# Reading a nanobody's interface with RecX

The target is the regulatory protein RecX from Chloroflexota: MAAAYAAAFLRFMQEITALTRQKRNPDRVNVFLDGEFAFGLAEISAARLRVGQSVSPDDIAVLQQEDTLEKAKQSAFRYISYRPRSIAEVERNLRGKSYDELVITQVVTRLQELQLLDDLSFTQFWVEQRETFKPRSALALRQELMQKGVARDIIDEALADVDETAVAHKAAAMRVNRWQHLPEDQFRKKMGGYLQRRGFNYAVIREITDELWENLSHDH

The starting nanobody, numbered sequentially rather than by an antibody scheme: DVQLVESGGGLVQAGGSLRLSCAASGFTIGDYDMYWGRQAPGKGREWVSGINEGVGGTAYASSVKGRFTISRDNAKNTLYLQMNNLKPEDTALYYCAKGDILEPDELYWGQGTQVTVSS

Folding the sequences together gives this model.
């Protein structure tokens, strides 16, 4: 019994024979066990290992669980690098990559601790980008932000002082030169449809198009 | 169908200039918001600049503002990025994209052109 346990234990141990940095990803280290490639690890996890060290199957499982968490963190860092993200966006992204909920929670918590994930900052960024590139009605912005999982109180605060008519004028200014040569009925159809796709209601659309057409006909 | 083909990348000394081009086919470039993004080795892709549809209002990431200029030529259906006073940290694969910056998973991306800035 004792000799059989000792022999079984020894048969499950392997030796780290090399730790080599990956050429194309220097933050990753290839681990070799008993002379053969076994798995990759993040450099931070590999830094705790040494050539000649013995590892059990349980040690390998712990290392691979730690590597899964590190991969998920790096995936989330890349995801947020392009632009600020909402918490829900990061959760959905990681879930789509089949990470389990415990891993997702740990990553989200860590990003919040690092101040890299914050729905207030995300909302401010979103509103600013829309105003710069694609001015939209407050209702359309609210719907977009709700779909991104932002809390109602944050949305209400961000949209509290929006001047709907001023935003509609800004949107229209981006297109008026394209359609200013059209007859009135065609101008109204083009501008009206455009403002409708930006989420403005009929009353705002009518006010803007009436004002713009009056200005265009005076400038003939 | 829809294609975006970037060109104009290369090796340049710090302080130098390059002009990137993005030739578009399958759509009219002036009808869409267009963007430049870049991806440095080991990092995620980041937004660099955008030009909106219509009148062509522009915006820039703070790291490139004052040095880079986005433009387009609707007659040639081509987007440009003029890059001046290049720095080693500008080394990246540069992509153009069609779509909405706020929905980057739905952006249509080109294949990219490599820019390498040596010190």
């Amino acid at each position: 019994m004792a000799a059989a346990y000792a022999a079984a234990f020894l048969r499950f141990m392997q030796e780290i024979t090399a730790l080599t940095r990956q050429k194309r990803n220097p933050d990753r280290v290839n681990v070799f066990l008993d002379g053969e490639f076994a798995f990759g690890l993040a450099e931070i996890s590999a830094a705790r290992l040494r050539v000649g060290q013995s590892v059990s199957p349980d040690d390998i499982a712990v290392l691979q669980q730690e590597d899964t968490l590190e991969k998920a963190k790096q995936s989330a860092f890349r995801y947020i690098s392009y632009r600020p993200r909402s918490i829900a966006e990061v959760e959905r992204n990681l879930r789509g990559k089949s990470y389990d909920e415990l891993v997702i929670t740990q990553v989200v918590t860590r990003l919040q601790e690092l101040q890299l994930l914050d729905d207030l900052s995300f909302t401010q960024f979103w509103v600013e980008q829309r105003e710069t590139f694609k001015p939209r009605s407050a209702l359309a912005l609210r719907q977009e932000l709700m779909q991104k999982g932002v809390a109602r109180d944050i949305i209400d605060e961000a949209l509290a002082d929006v001047d709907e008519t001023a935003v509609a004028h800004k949107a229209a200014a981006m297109r008026v030169n394209r359609w200013q040569h059209l007859p009135e009925d065609q101008f109204r159809k083009k501008m009206g449809g455009y403002l409708q796709r930006r989420g403005f209601n009929y009353a705002v659309i009518r006010e803007i198009t009436d004002e713009l057409w009056e200005n265009l006909s005076h400038d003939h | 169908d829809v294609q975006l083909v970037e060109s104009g990348g290369g090796l340049v000394q710090a302080g130098g200039s390059l002009r990137l081009s993005c030739a578009a086919s399958g759509f009219t470039i002036g009808d869409y918001d267009m963007y430049w993004g870049r991806q440095a080795p080991g990092k995620g892709r980041e937004w660099v600049s955008g030009i909106n549809e219509g009148v062509g209002g522009t915006a820039y990431a703070s790291s490139v503002k004052g040095r880079f200029t986005i433009s387009r030529d609707n007659a040639k259906n081509t987007l440009y990025l003029q890059m001046n006073n290049l720095k080693p940290e500008d080394t990246a694969l540069y992509y153009c994209a069609k779509g909405d910056i706020l929905e980057p998973d739905e952006l249509y991306w080109g294949q990219g052109t490599q820019v390498t800035v040596s010190s």

All structures and binding effects here are computed rather than measured, so they may be mistaken.

## The CDR3 and CDR2 loops

What does L102R do, putting a positive charge in CDR3 of a nanobody that has no reliable placement on RecX, and so no contacts to read? Predicted binding is weaker, and the starting sequence remains our baseline, the best design so far. The variant cannot be placed reliably either, so no contact explains the loss.

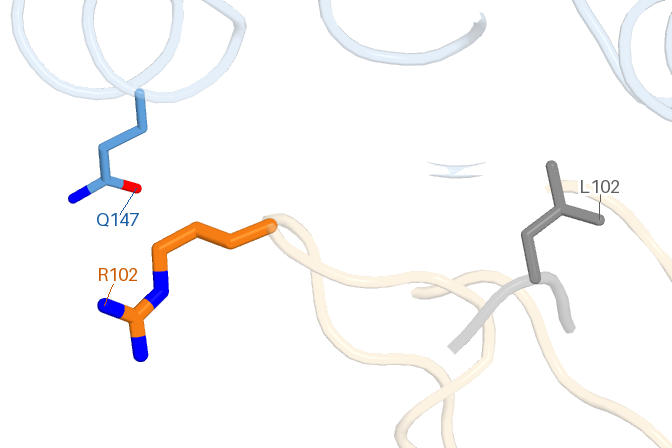
L102R is shown near target Q147, with the old binder laid onto the new pose, the old side chain gray, the new one orange and the target blue. Each close-up shows one of several predicted models, with close polar atoms joined by dashes; the discussion ignores those that don't recur across predictions.

How about G54D, which gives an acidic side chain to a CDR2 glycine with no established partner? This design is predicted to bind more weakly and is dropped. Its position on RecX stays uncertain, though the loop may miss the flexibility of glycine.

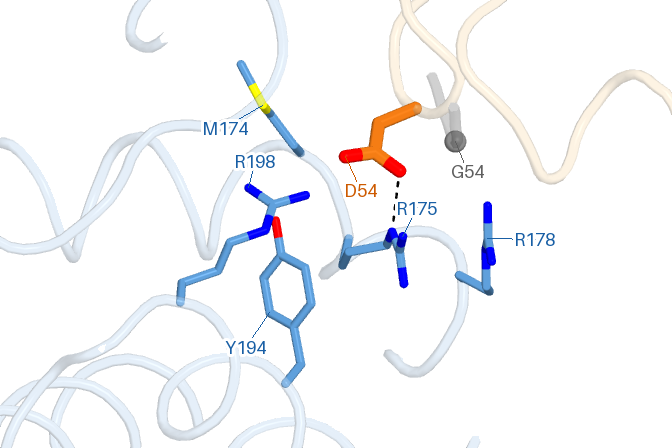
G54D is shown with target M174, R175, R178, Y194 and R198.

What happens with P104E, where a CDR3 proline, also without defined contacts, becomes glutamate? Predicted binding is far stronger, and this becomes the baseline. Binder E104 lies against target Y82 and forms salt bridges with target R83 and R85. Pairing a carboxylate with these arginines probably anchors the loop, and removing proline may also free its backbone.

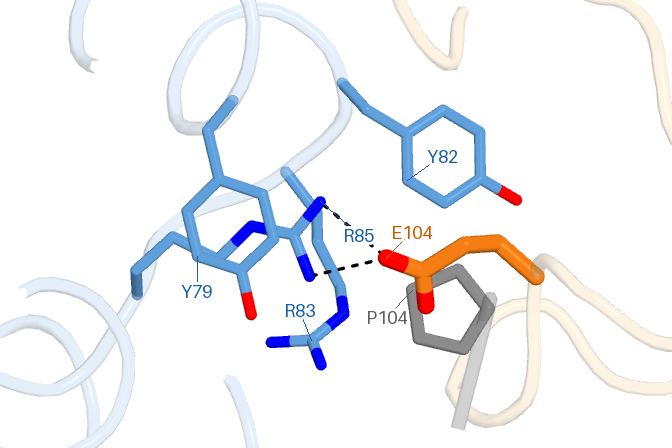
P104E is shown with target Y79, Y82, R83 and R85.

Binder L102 now rests against target W126, Q129 and R130, so what follows from making it aromatic with L102F? Predicted affinity is higher, and the replacement is carried forward. The ring keeps those partners and adds target F133, which suggests that a larger nonpolar surface suits this aromatic patch. Elsewhere, binder V55 meets target M174, while binder D100 loses its salt bridge to target R130 and binder I101 eases away from target Y82.

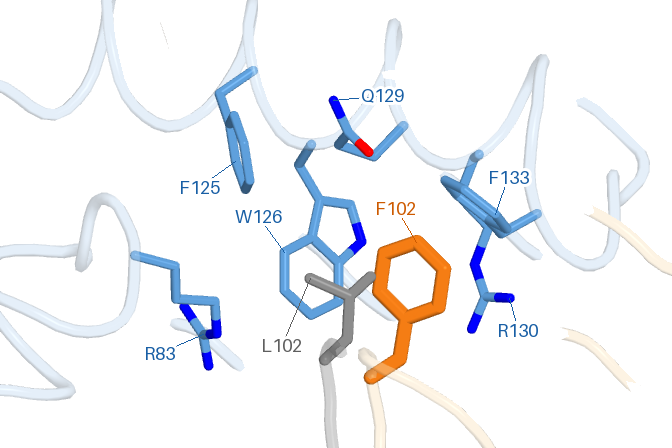
L102F is shown with target R83, F125, W126, Q129, R130 and F133.

## Around target Y82 and F133

Does L107I matter, given that this CDR3 leucine only grazes target Y82? The design is predicted to bind much more weakly, so leucine stays. Isoleucine grazes the same tyrosine, but binder F102 loses target F133, while binder I101 settles against target Y82 and R83. Branching closer to the backbone may shift the loop.

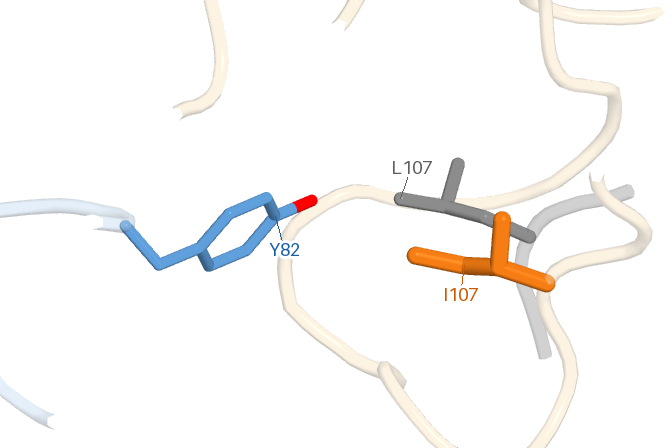
L107I is shown beside target Y82.

What if I51V shortens a CDR2 residue that makes only glancing contact with target F133? Predicted affinity is much lower, and the baseline holds. Valine makes the same faint contact, so the interface offers no explanation. Perhaps isoleucine supports CDR2 from within the nanobody.

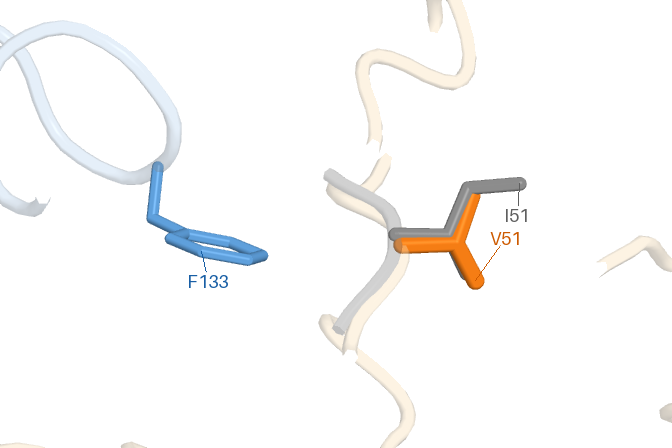
I51V is shown beside target F133.

How does F102Y fare, adding a hydroxyl to the CDR3 ring that sits against target W126, Q129, R130 and F133? It is predicted to impair binding severely and is not kept. The nanobody no longer has a dependable placement. A plausible reason is that this site accepts nonpolar leucine or phenylalanine but cannot repay the cost of taking a polar group out of water.

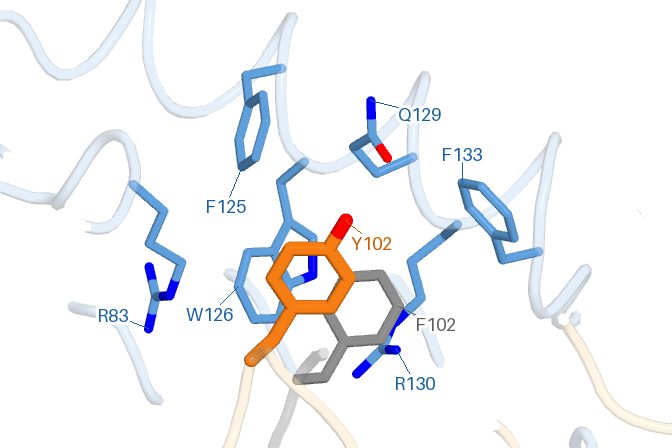
F102Y is shown with target R83, F125, W126, Q129, R130 and F133.

Next door in CDR3, I101 only brushes target Y82 and F133, so what comes of enlarging it with I101Y? Predicted binding is far weaker, and isoleucine remains. The new tyrosine packs against target Y82 and hydrogen bonds with it, and other gains include the salt bridge from binder D100 to target R130. However, binder W47, V55 and F102 lose their packing on target Y82, M174 and R130, respectively. The added contacts seem to come at the expense of the wider fit.

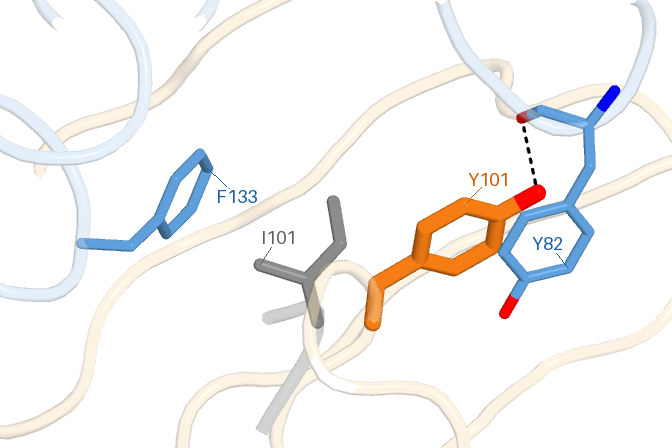
I101Y is shown with target Y82 and F133.

And L107W, which puts a bulky ring where the CDR3 leucine skims target Y82? Predicted affinity falls far below the baseline, which stands. No trustworthy arrangement of the complex emerges. Since isoleucine also fares poorly here, the loop may depend on the particular shape of leucine.

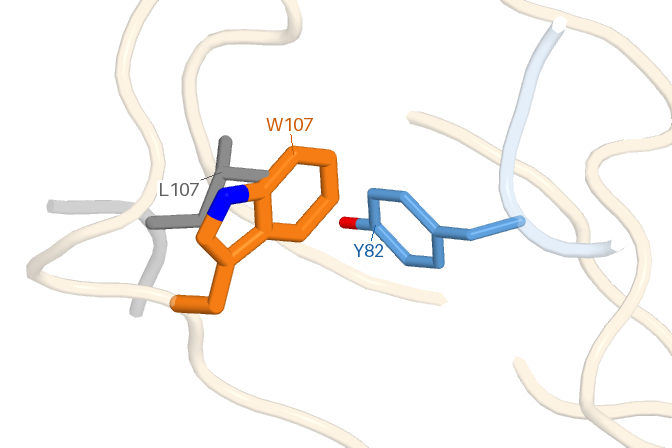
L107W is shown beside target Y82.

## The loops facing target T132, F133 and the M174 helix

Binder E53 in CDR2 leans on target M174 and forms a salt bridge with target R175, so what does the shorter acid of E53D do? It is predicted to bind more weakly, and glutamate is retained. Aspartate keeps the salt bridge but loses the methionine contact, while binder F102 trades target F133 for F125. Length appears to count here as well as charge.

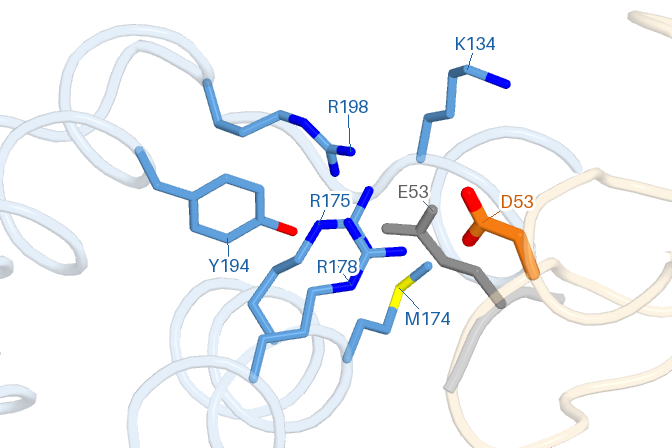
E53D is shown with target K134, M174, R175, R178, Y194 and R198.

What about N52Q, lengthening a CDR2 amide that hydrogen bonds to the backbone of target T132 and lies against target F133 and M174? Predicted binding is much weaker, leaving the baseline as it is. Glutamine keeps those contacts, adding packing on target T132 and a hydrogen bond to the backbone of target F133. CDR3 contacts rearrange too, with binder F102 losing target F133 and meeting target R83. The longer side chain may disturb how the two loops share that phenylalanine.

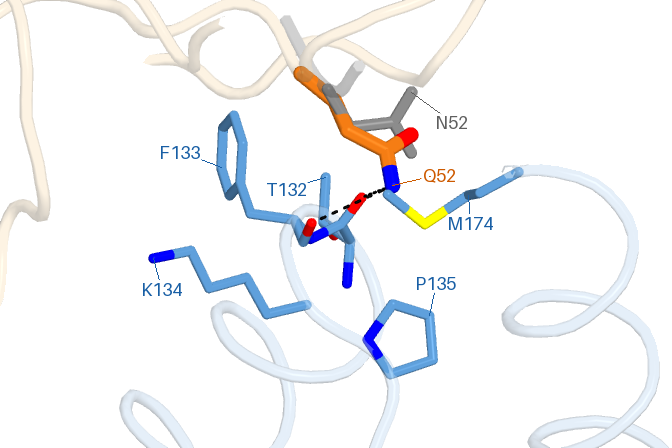
N52Q is shown with target T132, F133, K134, P135 and M174.

How does CDR3 respond to I101P, which stiffens a position in light contact with target Y82 and F133? The replacement is predicted to impair binding greatly and is set aside. The nanobody's placement becomes uncertain. Proline restricts the backbone and removes its amide hydrogen, so it may, like tyrosine, upset a loop shape that isoleucine supports.

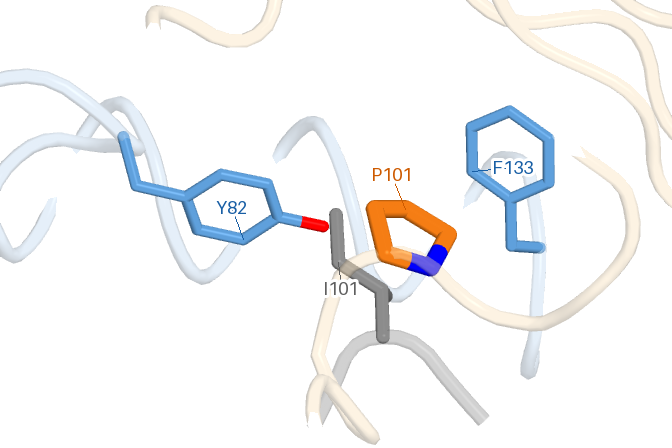
I101P is shown with target Y82 and F133.

What changes with T58H, placing a ring where a CDR2 threonine hardly reaches target T132? Predicted affinity is far lower, so threonine stays. Histidine makes no firmer contact, while binder D100 and F102 lose their packing on target K134 and F133, respectively. The added bulk may alter how the nanobody sits.

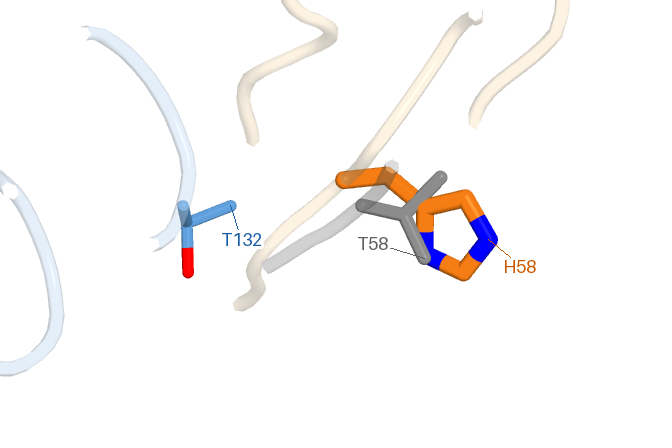
T58H is shown beside target T132.

## The CDR3 flank and the CDR2 face

Does reversing a charge with E106K make a difference, when this CDR3 glutamate has no persistent contact with RecX? The design is predicted to bind more tightly and becomes the baseline. Lysine has no lasting target partner either, so contacts do not explain the gain. An effect on loop conformation or overall charge is possible.

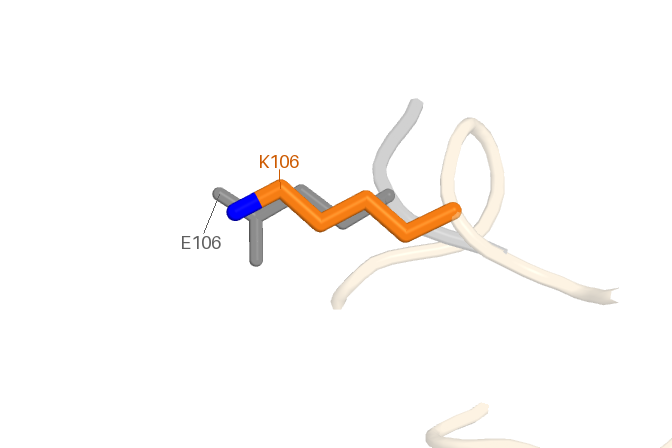
E106K is shown with no target residue close enough to draw.

What does N52I do, making a nonpolar residue of the CDR2 asparagine that hydrogen bonds to the backbone of target T132 and touches target F133 and M174? Predicted binding is far weaker, and asparagine is kept. The variant has no well-defined position on RecX. Isoleucine's side chain cannot form the hydrogen bond, and the glutamine result suggests that this site needs a short reach as well as polarity.

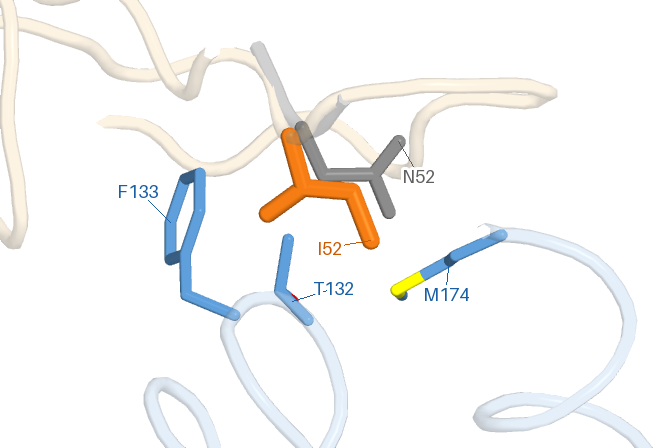
N52I is shown with target T132, F133 and M174, with the variant laid onto the earlier design's pose.

With K106 now in the binder, how does T58H fare at the CDR2 threonine that still just brushes target T132? It is again predicted to bind much more weakly, and the baseline is unchanged. Histidine remains in marginal contact, which does not account for the loss. The same result in both backgrounds suggests a cost of the replacement itself.

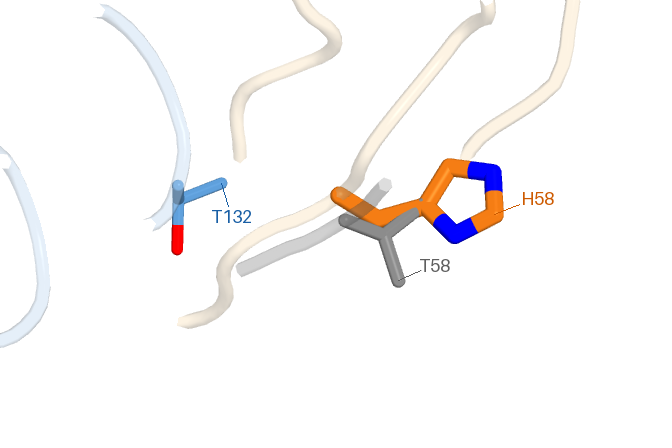
T58H is shown beside target T132 in the binder carrying K106.

## The whole interface

The best design carries L102F/P104E/E106K, and its predicted binding is far stronger than that of the start, with a confidently modelled interface.

Its sequence is: DVQLVESGGGLVQAGGSLRLSCAASGFTIGDYDMYWGRQAPGKGREWVSGINEGVGGTAYASSVKGRFTISRDNAKNTLYLQMNNLKPEDTALYYCAKGDIFEEDKLYWGQGTQVTVSS

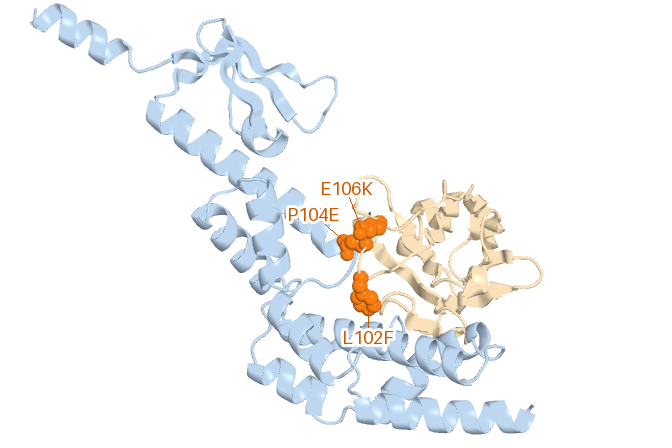
The final complex is shown with the target pale blue, the binder pale orange and the side chains of L102F/P104E/E106K as orange spheres.

So what does RecX want from a binder? In CDR3, the predictions favor glutamate at 104 to pair with target R83 and R85, and phenylalanine at 102 against target W126, Q129, R130 and F133. They also prefer lysine to glutamate at 106, for no evident structural reason. In CDR2, they favor a short amide at 52 for the backbone of target T132, and the longer acid at 53, which pairs with target R175 and R178 in the final model.

Untested positions complete the modelled interface. Binder framework residues R45, W47 and W109 gather around target Y82, binder D33, Y35 and A59 meet target F133, and binder D33 and K65 form salt bridges with target K134 and E128, respectively.

The predictions argue against tyrosine or arginine at binder 102, and against changes that draw its ring away from target F133. They also favor keeping binder I51, T58, I101 and L107: these residues make little contact with RecX, yet every replacement tried there sharply lowers predicted affinity.